Researcher: The target is a DUF3617 family protein from Hyphomicrobiales: MTRFSNKFIQAGLIASGISAFLLGAPIAMSAQPEIPAGAGISSWVDNGSGGKYTLQILEGTLPEAGTSVTAKVLSDSNCAPDEEGINHCENVIRMPDGSKLKGIDNHRMSVNRCLLAGEKVTISRLTDGWATVLTKDAKKSK

The starting design is an 89-residue minibinder: NELERKFREAKRLYERLDRRAREVLRRLPPEYREAAQKVIHAGIKAGNYLNAVREYAQEGDAEDFYEFLEGFRREAREFREAIEEAAAQ

Backbone model:
């Protein structure tokens, strides 16, 4: 294929590498990243359950491990679903120091709502490149 | 009260859009799946803001009420645009 009709061929690679070693090469994506350890879900369909979202961070700096901050969602956009029906909503979030995070909320928006512009959330680092985001629904469900 | 009145206005706008969306989606041929999904998702987003507006009207929190009402109006506009785009198919 396929997949990319798409780009390349093989390429692209990276070097890739792997001649022999190869394999199923890492080239383009389904828009669904691997769920990071510690997210507490086994499918992106469940992301947002109980008001807790695992957010894939594309730009910006997360708090240090073990800390959390209150931040404000500035925007939620580009929620087109992939072929499996998972939405990849783009969120921009204003941190208390004025800096911004940009991330992707991989979820099914018919199951768990999008983050809303104007919403205050609690953000912490899950692992490098990933945040845990808690809405007020997470505070109420306790 | 004034917050409840403005919520009811927002709700009436949403209900008109939702009825129009249902009419458009009913006639949209299956090959326009992307346009249909766009309408459905825009409706879900606008509805989420309307729910937030309702909650803040009930709580009497005017500052947050008007912030989410503005968010609702923005998403309702996007919903209308998605409906019109699908209707043009």
């Amino acid at each position: 294929m396929t997949r990319f009709s798409n780009k390349f061929i093989q390429a692209g690679l990276i070097a890739s590498g792997i001649s022999a070693f190869l394999l199923g090469a890492p080239i383009a994506m389904s828009a669904q990243p691997e769920i990071p350890a510690g997210a507490g879900i086994s499918s992106w369909v469940d992301n947002g359950s109980g008001g807790k979202y695992t957010l894939q961070i594309l730009e910006g700096t997360l708090p240090e491990a073990g800390t959390s901050v209150t931040a404000k969602v500035l925007s939620d956009s580009n929620c087109a679903p992939d072929e499996e029906g998972i939405n990849h909503c783009e969120n921009v979030i204003r941190m208390p120091d004025g800096s911004k995070l940009k991330g992707i909320d991989n979820h099914r928006m018919s199951v768990n709502r999008c983050l809303l512009a104007g919403e205050k959330v609690t953000i912490s680092r899950l692992t490098d490149g990933w945040a845990t985001v808690l809405t007020k629904d997470a505070k109420k469900s306790k | 009260n004034e917050l409840e009145r403005k919520f009811r206005e927002a709700k009436r706008l949403y209900e008109r859009l939702d009825r129009r969306a249902r009419e458009v989606l009913r006639r949209l041929p299956p090959e326009y799946r992307e346009a249909a999904q766009k309408v459905i998702h825009a409706g879900i987003k606008a509805g989420n803001y309307l729910n937030a507006v309702r909650e803040y009207a009930q709580e009497g929190d005017a500052e947050d009420f008007y912030e989410f009402l503005e968010g609702f109006r923005r998403e309702a506009r996007e919903f209308r645009e998605a409906i019109e785009e699908a209707a043009a198919q």

Where do they meet?

Modeller: Mostly along the target's loops and strands. From binder helix 2, H41 rests on target P81 and M109, I44 on M109 and S110, K45 on D76 and M109, and Y49 on L116 and A117, while E59 pairs with target K136. From helix 3, E67 pairs with target K72, and F68 covers target L116, G118 and E119. Every structure and outcome here is computed, and none is measured.

Researcher: What does F68->V do on the binder's helix 3?

Modeller: It ranks lower than the start. The phenylalanine ring spans target L116, G118 and E119, whereas valine reaches only G118, so it is probably too short. Binder D64 gains a salt bridge to target K72, but I44 loses target M109 and K45 loses its hydrogen bond to the D76 backbone.

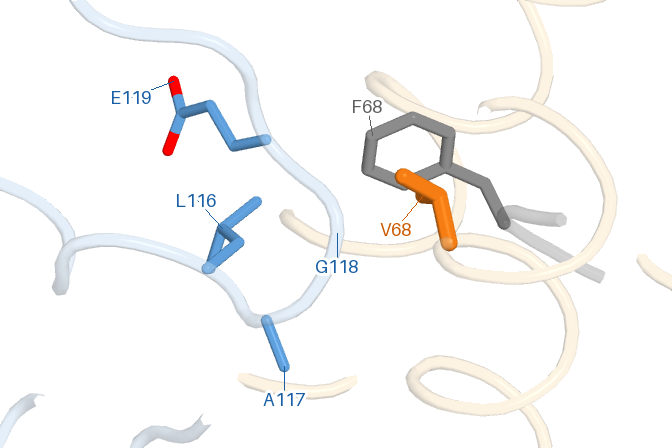
F68->V, with the old side chain gray, the new one orange, and target L116, A117, G118 and E119 blue. The close-ups each come from a single predicted structure, whose polar contacts are dashed; the text follows the consensus of the predictions, so the two can differ.

Researcher: And K45->V, on helix 2?

Modeller: It is predicted to bind far worse than the start. Lysine forms a salt bridge with target D76, hydrogen-bonds to its backbone and lies against target M109. Valine lacks both the charge and the reach, a likely cause, though the variant cannot be placed reliably on the target.

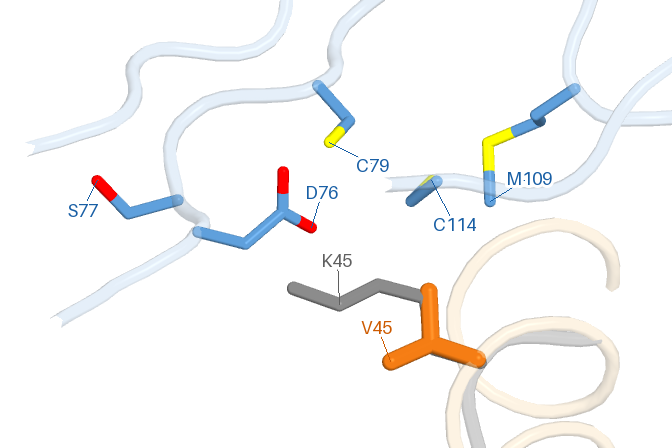
K45->V laid onto the earlier pose, with target D76, S77 and M109.

Researcher: What about Y49->F, a turn further along?

Modeller: The ranking hardly moves, so the start remains the running best. Phenylalanine keeps the contact with target L116 but lacks the hydroxyl that bonds to the A117 backbone. That hydrogen bond seems to contribute little.

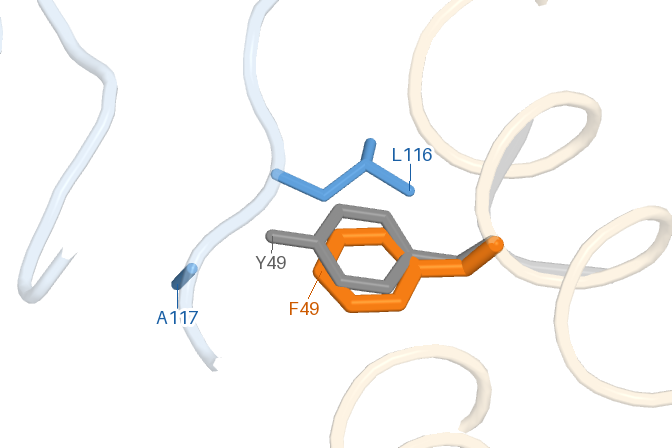
Y49->F beside target L116 and A117.

Researcher: How does K45->S fare?

Modeller: It ranks far lower, with no dependable placement. Serine can form hydrogen bonds, but it is short and neutral, so it presumably cannot replace lysine's hold on target D76.

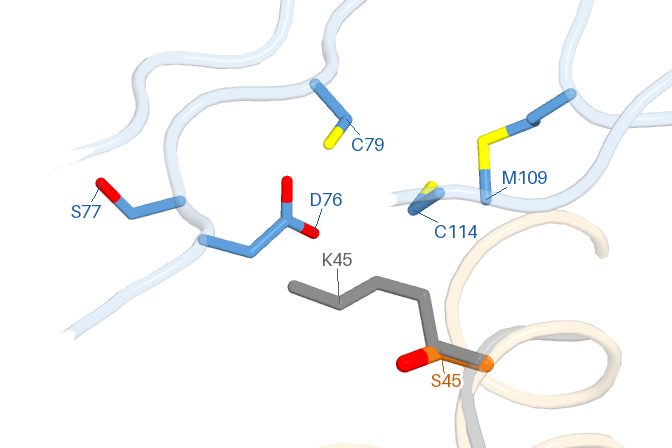
K45->S superimposed on the earlier pose, with target D76, C79 and M109.

Researcher: And K45->N?

Modeller: This is predicted to destabilize the complex greatly, and the binder's position is again uncertain. Asparagine offers a larger polar group than serine, so polarity alone appears insufficient. Target D76 seems to need a long, positive partner.

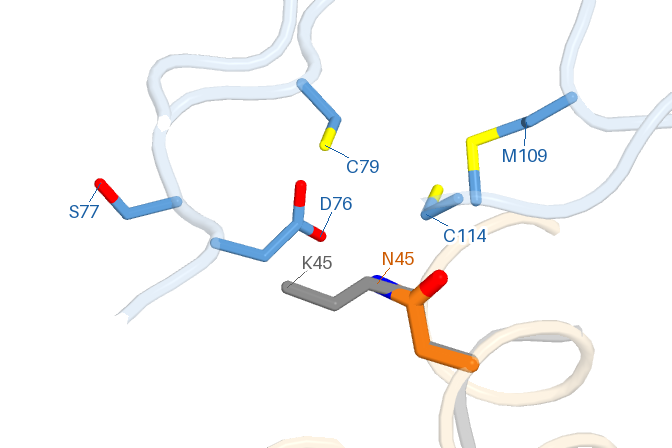
K45->N laid onto the earlier pose, with target D76, M109 and C114.

Researcher: What happens with E34->R, earlier in helix 2?

Modeller: It ranks higher than the start and becomes the running best. The change reverses a charge, but neither side chain touches the target consistently, so the contacts don't explain the gain.

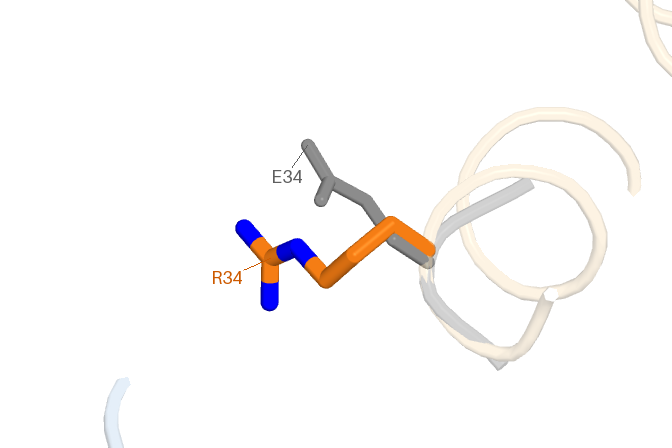
E34->R, with the old binder laid onto the new pose and no target residue near enough to draw.

Researcher: With R34 in place, what does H41->I do?

Modeller: The design is predicted to bind better, and I41 is carried forward. Histidine lies against target P81 and M109, while isoleucine, in a shifted pose, meets C79 and M109. Binder K45 also picks up the M109 contact it has in the starting design. A branched hydrocarbon plausibly suits these nonpolar, sulfur-containing neighbours better than a polar ring.

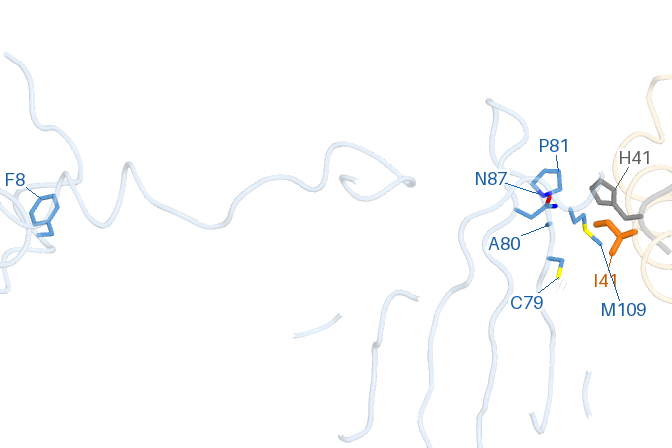
H41->I among target C79, A80, P81 and M109.

Researcher: And Y56->E, further down helix 2?

Modeller: It ranks lower than the running best and is dropped. Tyrosine only grazes target K136. Glutamate forms a salt bridge with target K72, but the binder sits differently, and the new pairing may not make up for that rearrangement.

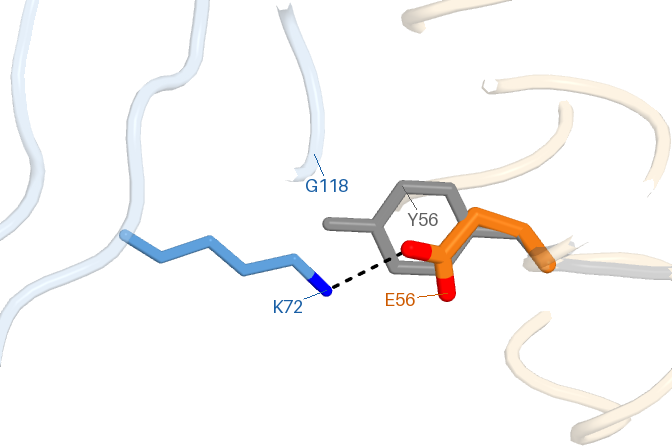
Y56->E near target K72 and G118, with the old binder laid onto the new pose.

Researcher: How does the trial of Y49->V go?

Modeller: It is predicted to bind far worse. Valine still touches target L116, but the hydrogen bond to A117 disappears, the pose shifts, and binder I44 leaves target S110. Since phenylalanine does without that bond, the missing ring is the likelier cause.

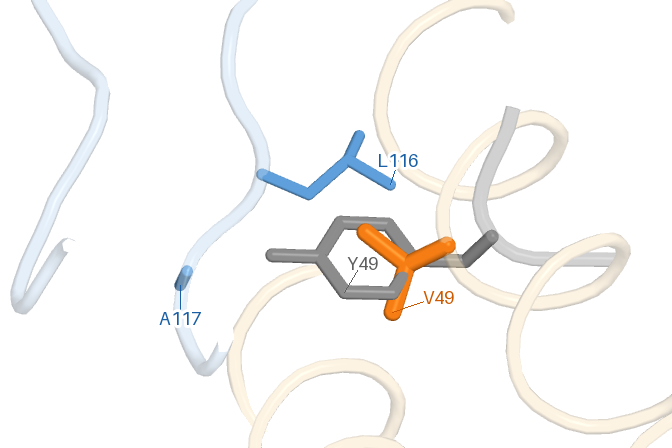
Y49->V next to target L116 and A117.

Researcher: What about F68->H?

Modeller: That change is predicted to stabilize the complex, and it joins R34 and I41 in the running best. Histidine keeps target L116 and G118 while giving up E119. The binder shifts, bringing its E67 against target G118. A smaller, more polar ring may suit this patch while preserving the reach that valine lacks.

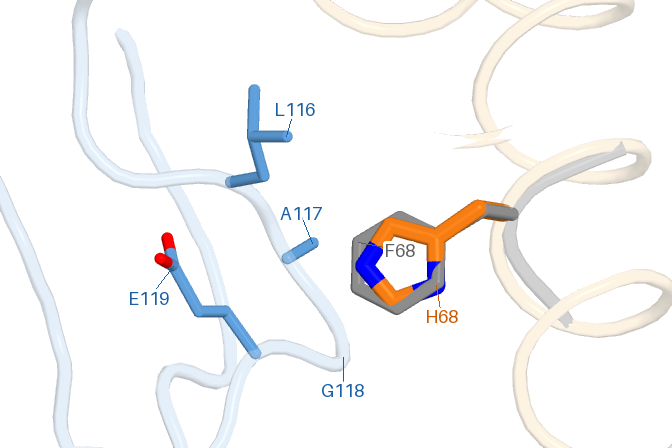
F68->H with target L116, G118 and E119, the old binder superimposed on the new pose.

Researcher: And R34->F on that design?

Modeller: It ranks about the same, so R34 stays. The pose moves, but phenylalanine, like arginine, finds no lasting partner on the target. A positive charge here appears unnecessary.

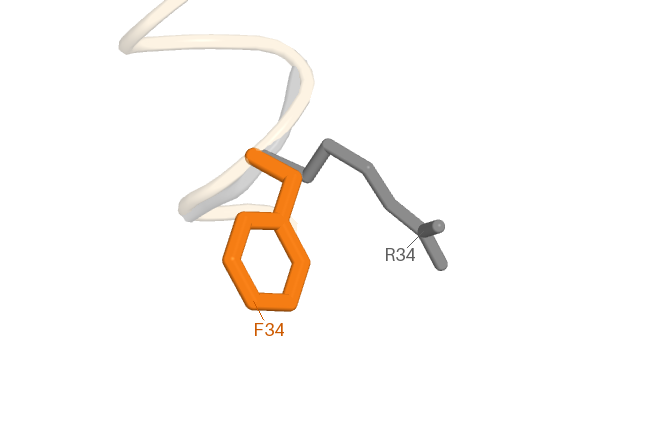
R34->F, with the old binder laid onto the new pose and no target residue within drawing range.

Researcher: What does R54->K do on helix 2?

Modeller: Predicted binding is essentially unchanged, and R54 is retained. Both side chains are positive, and neither engages the target steadily.

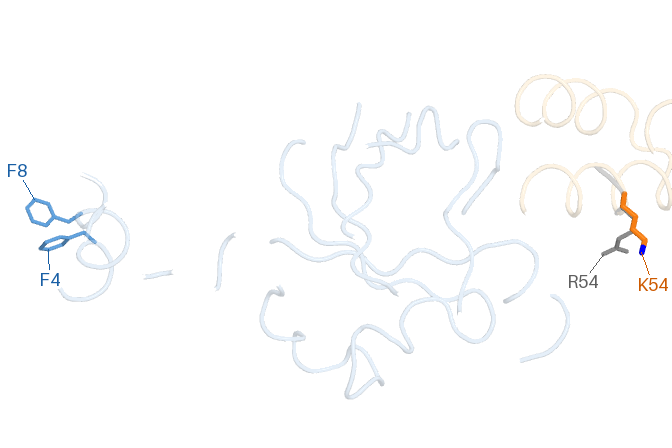
R54->K with target F4 and F8.

Researcher: And E4->D, on helix 1?

Modeller: It ranks level with the running best and isn't kept. The acidic side chain shortens and the pose shifts, but neither version makes a persistent target contact.

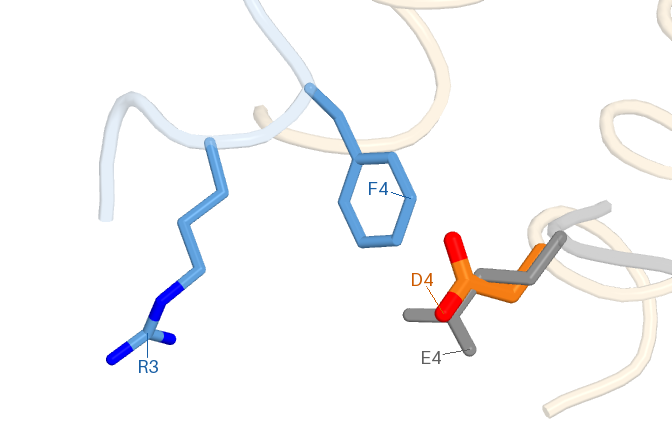
Binder E4->D with target R3 and F4.

Researcher: How about Y49->I?

Modeller: It ranks far lower. In a shifted pose, isoleucine merely brushes target L116 and makes no hydrogen bond to A117. Hydrophobicity alone seems inadequate, probably because a branched side chain cannot cover L116 as a flat ring does.

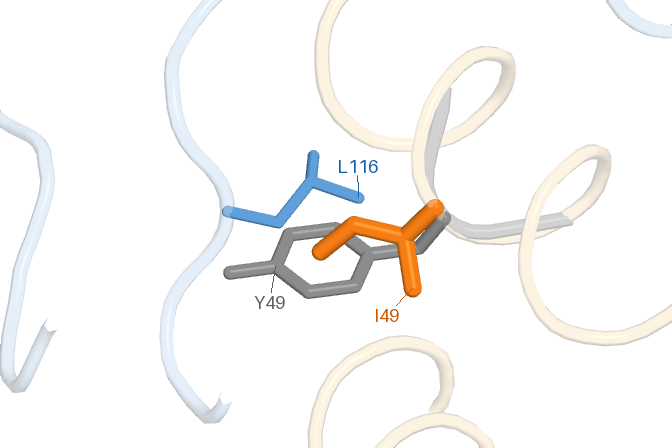
Y49->I beside target L116, with the old binder laid onto the new pose.

Researcher: What comes of N48->D, next door?

Modeller: There is no clear difference in rank, so N48 stays. Both residues lie against target R113. As the pose shifts, aspartate adds a salt bridge to target R3, and binder L50 meets target M1. These additions may count for little because chain ends are often mobile.

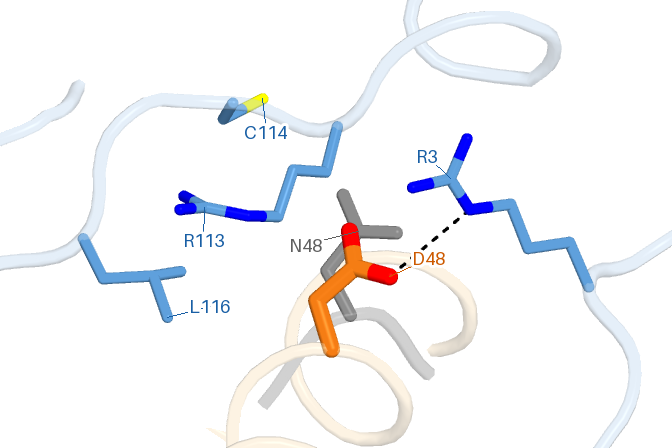
N48->D among target R3, R113, C114 and L116.

Researcher: And N51->V, on the same helix?

Modeller: It is predicted to bind about equally well, and the running best stands. The pose shifts, but neither the polar amide nor the nonpolar valine settles against the target.

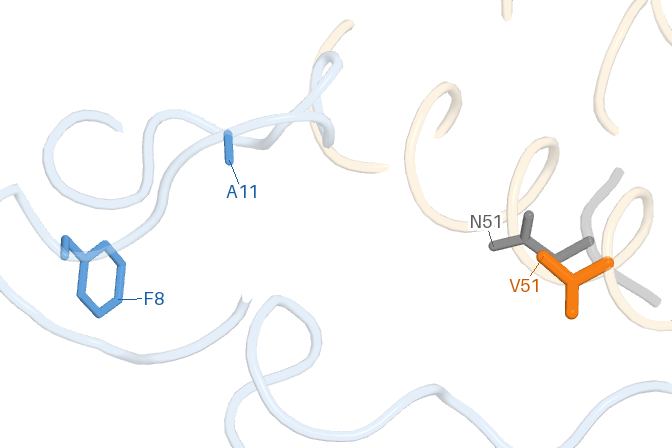
N51->V with target F8 and A11.

Researcher: Which design is best overall?

Modeller: The one carrying E34->R, H41->I and F68->H, which ranks far higher than the start and has a confidently predicted interface: NELERKFREAKRLYERLDRRAREVLRRLPPEYRRAAQKVIIAGIKAGNYLNAVREYAQEGDAEDFYEHLEGFRREAREFREAIEEAAAQ

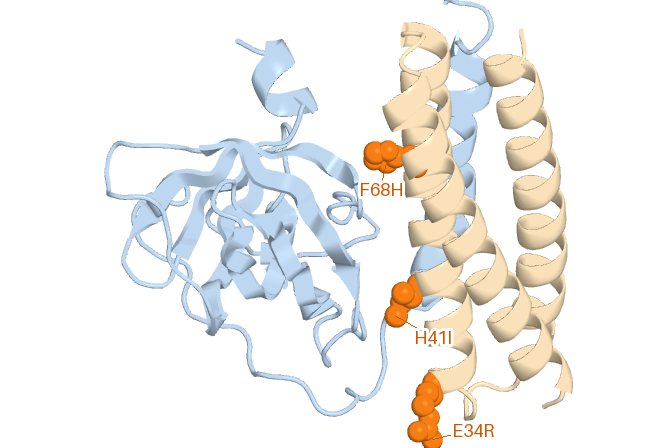
The final complex, with the target pale blue, the binder pale orange, and the changed side chains R34, I41 and H68 as orange spheres.

Researcher: So what does this target want from a binder?

Modeller: The predictions favor a long, positive lysine at binder position 45 against target D76, and an aromatic ring at 49 against target L116, with the hydroxyl optional. They prefer nonpolar isoleucine to histidine at 41, beside target C79 and M109. At 68 they favor a ring over target L116 and G118, with histidine ahead of phenylalanine. Arginine or phenylalanine serves at 34, for reasons the contacts don't reveal.

Around these, binder I44 rests on target M109 and S110, while E59 and E67 pair with target K136 and K72, though no trial changes those positions. The predictions argue against short, neutral residues at 45, valine or isoleucine at 49, valine at 68, and glutamate at 56, despite the salt bridge it adds.